The surface that this nanobody covers on ArdR, an antirestriction protein from Pseudomonas, is made of short strands, the loops around them and a neighboring stretch of helix. It offers a mix of hydrophobic side chains, exposed backbone and charged groups.

The target sequence: MGWRSRVSNLDRLLPPGPIRTGNSGMTNLCAALRATANKWRKINQDHRGGIVLIWQGAVYGWKDALRDASHERPGVFAVDETGHIFIASGGDEYNGAKGWVAADLDKQ

The starting nanobody: EVQLVESGGGLVQPGRSLTLSCAASGFTVRYEVMGWYRQAPGKQRELVAAIITELTIYQDSVKGRFTISRDNAKNSIYLQMNSLRPEDTALYYCAILVRLSFDESRSDEYNYWGQGTQVTVSS

Folding the sequences together gives this model.
Amino acid sequence: MGWRSRVSNLDRLLPPGPIRTGNSGMTNLCAALRATANKWRKINQDHRGGIVLIWQGAVYGWKDALRDASHERPGVFAVDETGHIFIASGGDEYNGAKGWVAADLDKQ
Amino acid sequence: EVQLVESGGGLVQPGRSLTLSCAASGFTVRYEVMGWYRQAPGKQRELVAAIITELTIYQDSVKGRFTISRDNAKNSIYLQMNSLRPEDTALYYCAILVRLSFDESRSDEYNYWGQGTQVTVSS
């Protein structure tokens, strides 16, 4: 699934607005991302495992594994079935991200 | 090819401010997960602040006093440090991060570091 084509279409349909937080807001951000992904998974039960792709607070896709960061724009969040969160990092909007960075922001 | 050069450290009195700069070359800061670490003598390095696109995170002890920012035109990130305290005394490093975590057991997973800039806060 190509990020540029798919992300471009979703960008036109999604509400604008970045997620902006401090540290307590980062805890809230992670909770919101997990809730968003869980809500999507309840509706899409044929998409088990993998990662739910979230841009600007809205789900736009799903992948069967944490792979192909270059298909996604930098700044995309990925949430796996256990609640681990990843961020597409590096690269650019044209070539996609260079990798997934783990964003386990909880001090557990 | 990747280089990170920190600057802006110094000796300051408590309550004063400093701005740290990190000039990057060999990559574009705009899309990277980047941050500032610090290490005081005899202590482990700790993540102070990180920035991803528009998202910022801070260690609890600096929240409200420090601000990380990015200037894509200058390919640089900054750390504005206000209301400095003696416990902020440390060598401060700019880094490209592979994990956003304040867990000390994960601090050695970061791939690229600058040389560091010393911040000393004392009377």
């Amino acid at each position: 699934m190509g990020w540029r084509s798919r992300v471009s279409n979703l960008d036109r349909l999604l509400p604008p607005g970045p997620i902006r937080t401090g540290n307590s807001g980062m805890t809230n951000l992670c909770a919101a991302l997990r809730a968003t992904a869980n809500k999507w998974r309840k509706i899409n039960q044929d998409h088990r495992g993998g990662i739910v792709l979230i841009w600007q607070g809205a789900v736009y896709g799903w992948k069967d594994a944490l792979r192909d960061a270059s298909h996604e724009r930098p700044g995309v969040f990925a949430v796996d079935e256990t609640g681990h969160i990843f961020i597409a990092s590096g690269g650019d909007e044209y070539n996609g991200a260079k990798g997934w960075v783990a964003a386990d922001l909880d001090k557990q | 090819e990747v280089q990170l050069v920190e600057s802006g450290g110094g000796l300051v009195q408590p309550g004063r401010s400093l701005t740290l700069s990190c000039a990057a070359s060999g990559f574009t800061v705009r899309y990277e997960v980047m941050g500032w670490y610090r290490q005081a003598p005899g202590k482990q390095r700790e993540l102070v602040a990180a920035i991803i696109t528009e998202l910022t995170i801070y260690q609890d002890s600096v929240k409200g006093r420090f601000t990380i920012s990015r200037d894509n035109a200058k390919n640089s990130i900054y750390l504005q440090m206000n209301s400095l305290r003696p416990e902020d005394t440390a060598l401060y490093y700019c880094a490209i991060l592979v994990r956003l975590s304040f867990d000390e057991s994960r601090s050695d997973e970061y791939n690229y570091w600058g040389q560091g800039t010393q911040v000393t806060v004392s009377s």

Residues are numbered sequentially along each chain, not by an antibody scheme. Each step changed the parent sequence, meaning the best design up to that point, and was compared with it. All structures and binding effects here were computed rather than measured, so they may be mistaken.

Step 1 was Y31Q, in CDR1. The binder's Tyr31 lay against target Pro74 and the loop from Gly90 to Glu93, with a backbone hydrogen bond to Gly90. Predicted affinity fell sharply. The variant could not be placed reliably on the target, perhaps because glutamine lacks the broad, flat face that a ring presents to proline and glycine.

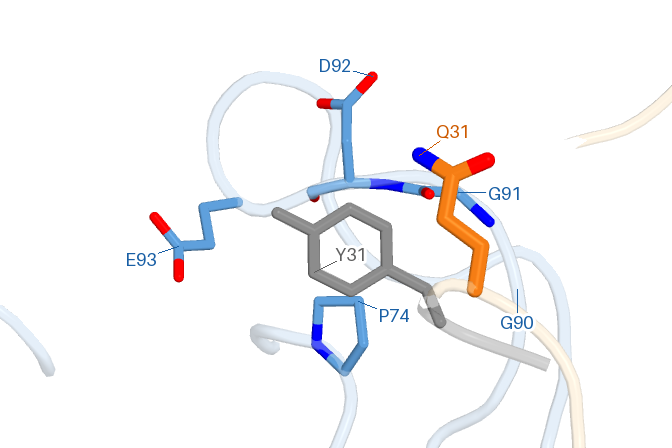
Y31Q overlaid on the earlier pose, with the old side chain in gray, the new one in orange, and target Pro74 and Gly90 to Glu93 in blue. Each close-up shows one of several predicted models, with close polar atoms joined by dashes; the text goes by what most predictions agree on, which may be fewer bonds.

Step 2, Y31L, replaced the same ring on the same target loop with leucine. It underperformed badly in silico, again without a dependable pose. Hydrophobicity alone was apparently no substitute for tyrosine's shape and reach.

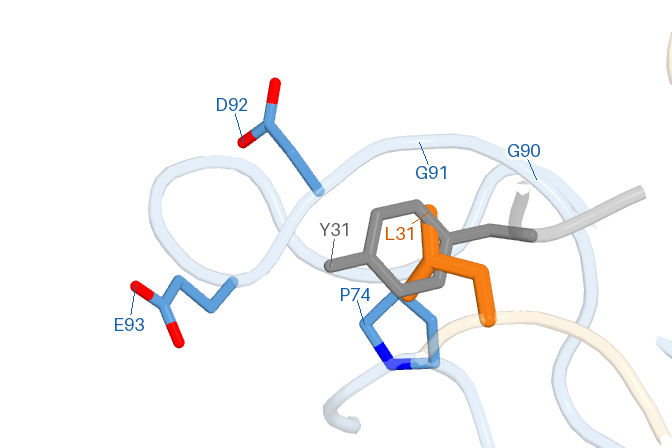
Y31L beside target Pro74 and Gly90 to Glu93.

Step 3 paired Y31V at that loop with F102Q in CDR3, where the binder's Phe102 grazed target Asn23 and Lys107. Predicted binding was much weaker, and no clear pose emerged. Losing the tyrosine could account for this, though the two mutations were not separated.

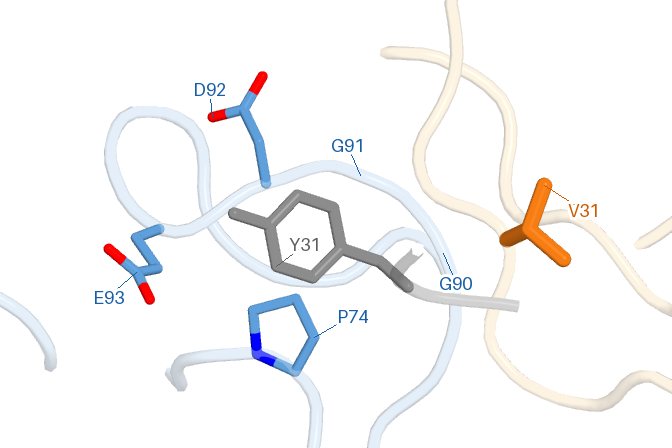
Y31V overlaid on the earlier pose, near target Pro74 and Gly90 to Glu93.

Step 4 was L100Q, in CDR3. The binder's Leu100 bonded backbone to backbone with target Ala102 and rested against Ala103 and Leu105. The mutation was computed to be highly unfavorable, and the pose became uncertain. Glutamine has the same backbone groups, so the likely problem was a polar side chain among nonpolar neighbors.

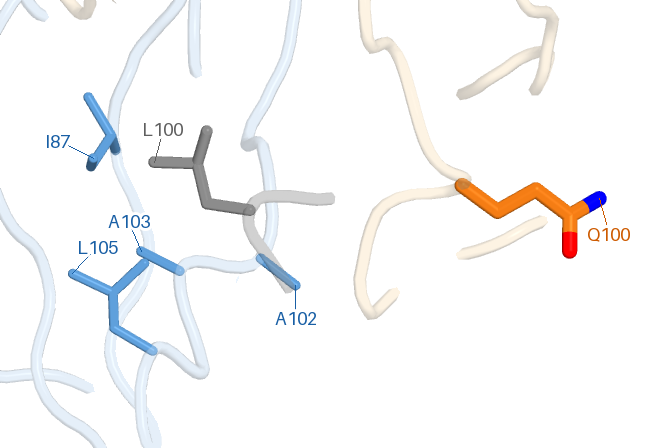
L100Q overlaid on the earlier pose, with target Ile87, Ala102, Ala103 and Leu105.

Step 5, E54D, shortened a CDR2 side chain that brushed target Pro18 and Ile19. Predicted affinity rose, and the variant became the parent sequence. Asp54 kept only a faint contact with target Ile19, which does not explain the gain.

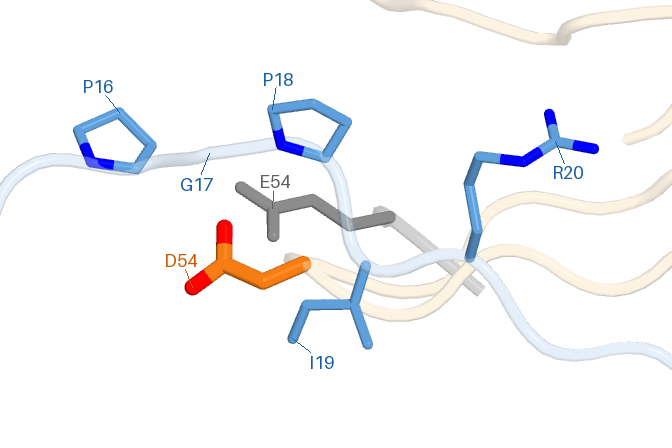
E54D alongside the target stretch from Pro16 to Arg20.

Step 6 was V98I, adding a carbon to a CDR3 residue in light contact with target Val101 and Ala102. The variant underperformed by a wide margin in silico and had no trustworthy pose. Such a response to a small addition suggests little spare room here.

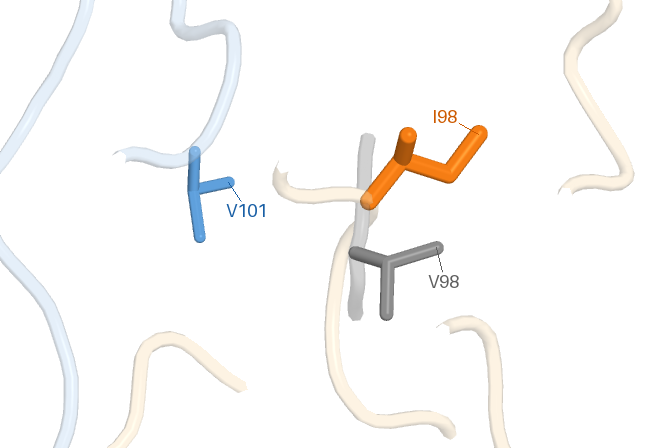
V98I next to target Val101.

Step 7 combined D54E with L97P. The binder's Asp54 skimmed target Ile19, and its Leu97, in CDR3, just reached target Val101. Predicted binding was stronger, and both mutations were carried forward. Glu54 had no lasting contact and Pro97 stayed marginal. Elsewhere, binder Val33 gained target Ile87 and binder Leu55 gained Leu14 and Ile19, while binder Leu100 lost Ala103. Since D54E restored the starting residue, L97P alone accounted for the advantage over the start. Proline may have stiffened the base of CDR3 in a useful shape.

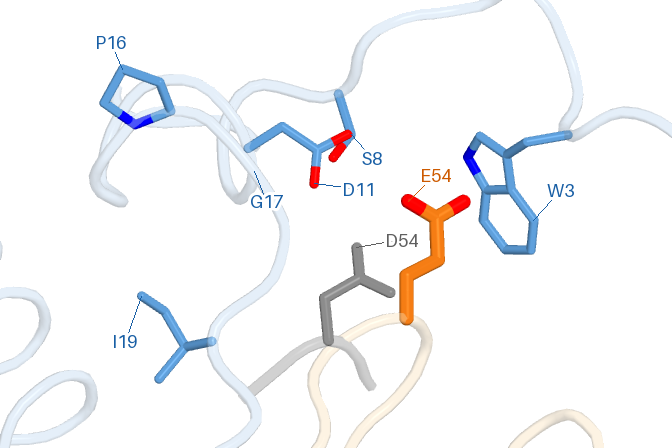
D54E with nearby target residues, including Pro16, Gly17 and Ile19.

Step 8 introduced E104Q and Y110E at CDR3 positions that had no persistent contact with the target. The pair was computed to be favorable and joined the parent sequence. Neither new residue engaged the target. Binder Leu55 lost its packing with target Ile19, binder Thr56 its hydrogen bond to that residue's backbone, and binder Arg106 its packing with target Asp104. These contacts leave the improvement unexplained, and neither mutation can be credited alone.

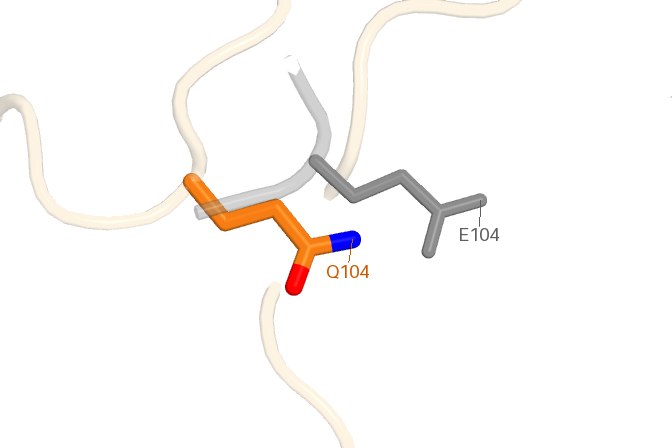
E104Q, with no target residue close enough to draw.

Step 9 was S101D, at a CDR3 serine that lightly touched target Asp104. Predicted affinity fell steeply. The nanobody shifted, its Asp101 found no steady partner, and the backbone hydrogen bond between binder Val98 and target Ala102 disappeared. Repulsion between the two aspartates is a plausible cause.

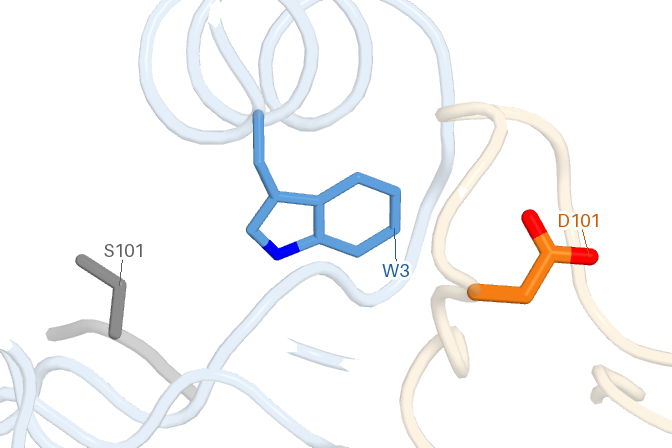
S101D near target Trp3, with the old binder overlaid on the new pose.

Step 10 brought V33M and R99V together. Binder Val33 sat against target Ile87, Ser89 and Val101, its backbone bonding to Ser89, while binder Arg99 leaned on target Ala102. Predicted binding was weaker. Met33 kept the hydrogen bond but packed only against Ile87, and Val99 still met Ala102. Binder Ile52 picked up target Ser89, but binder Val98 lost its backbone bond to Ala102. Methionine may have fitted the strands less neatly, though either mutation could be responsible.

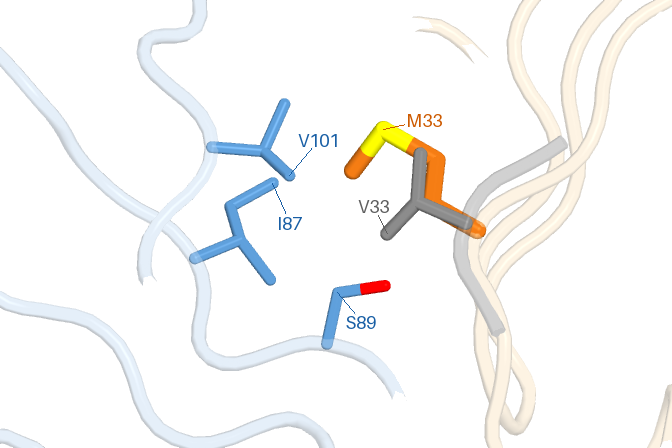
V33M with target Ile87, Ser89 and Val101.

Step 11, R106Q, removed a positive charge from a CDR3 residue at the fringe of target Asp104. Predicted affinity was essentially unchanged, and the parent sequence stayed. Gln106 made a similarly glancing contact, suggesting that the charge contributed little.

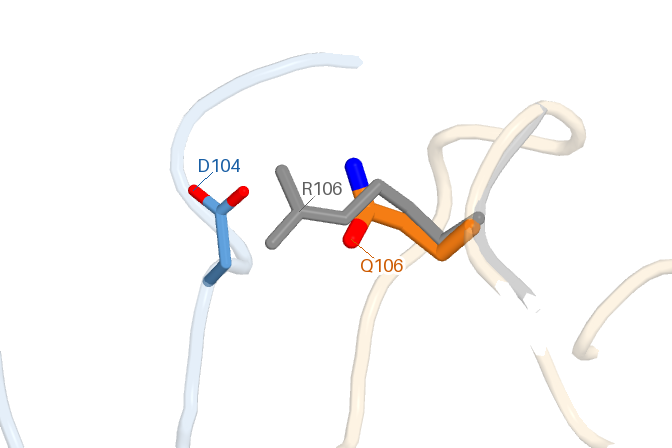
R106Q near target Asp104.

Step 12 was Y58T, in CDR2, where the binder's tyrosine formed a backbone hydrogen bond to target Gln108. The mutation was computed to be about neutral and was not kept. Thr58 only brushed target Thr21, Gly22, Asn23 and Gln108, while binder Ser101 gained a hydrogen bond to target Asp104. One bond may have offset the other.

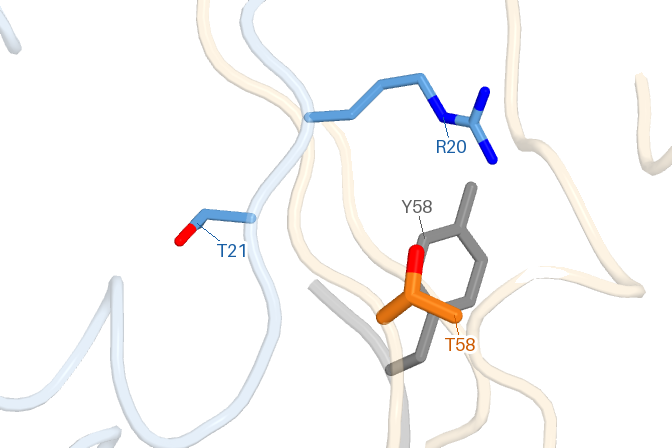
Y58T beside target Arg20 and Thr21.

Step 13 tried L100F. By now the binder's Leu100 paired its backbone with those of target Ala102 and Asp104 and lay against Leu105. The variant heavily underperformed in silico. Phe100 contacted target Val101 and Leu105, but the pose moved and its backbone bonds vanished, as did that of binder Val98. Together with L100Q, this suggests that the site needs both leucine's nonpolar character and its size.

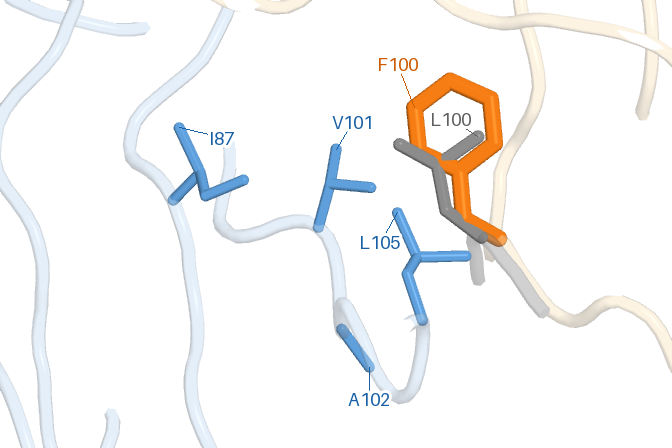
L100F among target Ile87, Val101, Ala102 and Leu105.

Step 14, V98Y, changed the binder valine whose backbone bonded to target Ala102. Predicted binding was far weaker. In a displaced pose, Tyr98 lacked that bond and scarcely reached target Val101, which also lost its packing with binder Val33. As with isoleucine, extra bulk probably kept CDR3 from lying along the target strand.

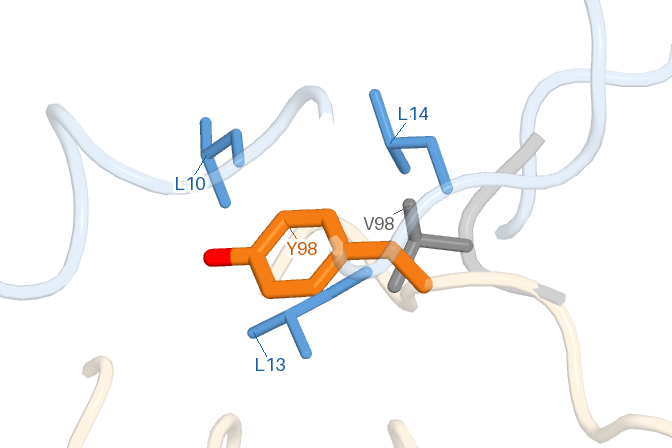
V98Y near target Leu10, Leu13 and Leu14, with the old binder overlaid on the new pose.

Step 15 was L55Y, at a CDR2 leucine in loose contact with target Ile19 and Leu29. It outperformed the parent sequence in silico and replaced it. The pose shifted, and Tyr55 settled against Gly25, Met26 and Leu29 of the target helix. Binder Ile52 also reached Met26, and binder Ser101 gained packing and a hydrogen bond with target Asp104, although binder Leu100 let go of target Leu105. The ring likely covered surface that leucine could not, helped by the space that glycine leaves on a helix.

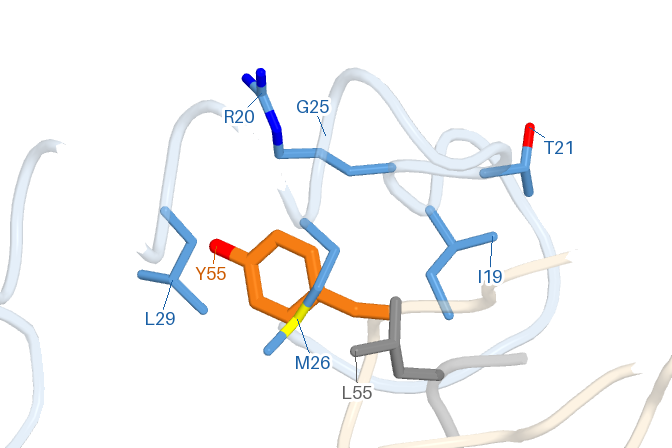
L55Y with target Ile19 to Thr21, Gly25, Met26 and Leu29.

Step 16 combined Y31G and Y55S. Binder Tyr31 covered target Pro74 and Gly90 to Glu93, with hydrogen bonds to Gly90 and Glu93, while binder Tyr55 lay on the helix. The pair was computed to be strongly unfavorable. Gly31 retained only the backbone bond, and Ser55 grazed target Leu14 and Ile19. The shifted nanobody made new contacts through its Glu32 and Thr53 but lost others through its Ile52, Val98 and Ser101. Lost aromatic packing is the likely cause, though each ring's share is unknown.

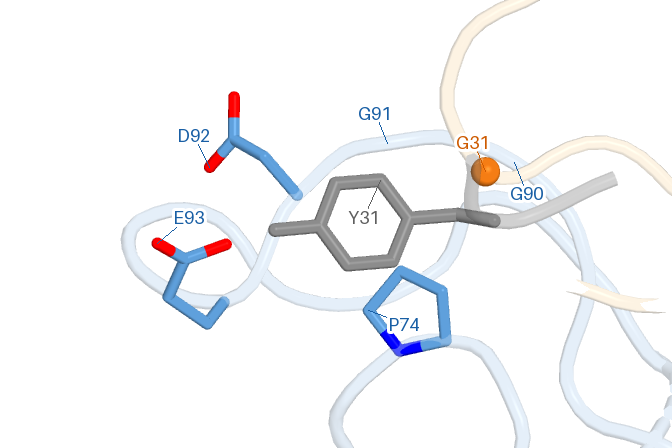
Y31G beside target Pro74 and Gly90 to Glu93.

Step 17 paired Y55W with F102M. Binder Tyr55 touched target Gly25, Met26 and Leu29, and binder Phe102 rested on target Leu105 and Gln108. Predicted affinity fell a long way. Trp55 kept the helix contacts and added target Arg20, whereas Met102 only skimmed target Asn23 and Asp104. The pose moved, and binder Tyr58 and Asp60 lost their hydrogen bonds to target Gln108. Tryptophan may have been too bulky, or phenylalanine may have held the target's tail in place, and this variant cannot distinguish the two.

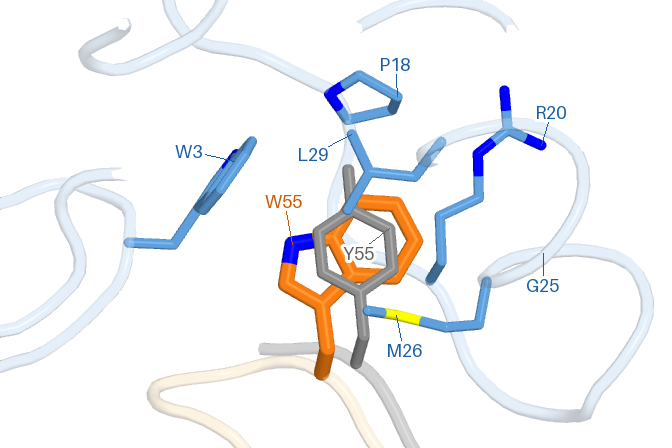
Y55W with nearby target residues, including Arg20, Gly25, Met26 and Leu29.

The best design overall came from step 15 and carried L55Y, L97P, E104Q and Y110E. It far outperformed the start in silico, with a confidently predicted interface.

Its sequence: EVQLVESGGGLVQPGRSLTLSCAASGFTVRYEVMGWYRQAPGKQRELVAAIITEYTIYQDSVKGRFTISRDNAKNSIYLQMNSLRPEDTALYYCAIPVRLSFDQSRSDEENYWGQGTQVTVSS

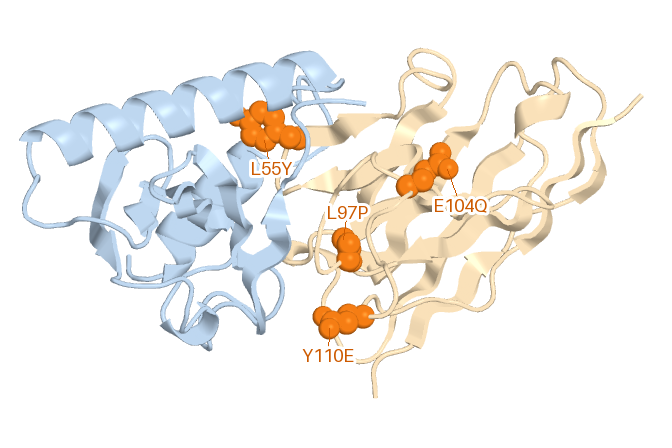
The whole final complex, with the target in pale blue, the binder in pale orange and the side chains that differ from the start as orange spheres.

For ArdR, the predictions favor a binder with two well-placed tyrosines: one at position 31, over target Pro74 and the Gly90 to Glu93 loop, and one at position 55, against the helix at Gly25, Met26 and Leu29. In the best model, binder Val33, Ile52 and Ile57 supplied further nonpolar packing, while binder Tyr58, Asp60 and Phe102 held the target's tail. Threonine served about as well at position 58, as did glutamine at 106.

In CDR3, the predictions favor a backbone that can pair with target Ala102 and Asp104, supported by proline at binder position 97, a compact valine at 98, leucine at 100 and a small, neutral hydrogen bonder such as serine at 101. They argue against removing the ring at 31, enlarging 98, making 100 polar or aromatic, or placing a negative charge at 101 beside the target's Asp104.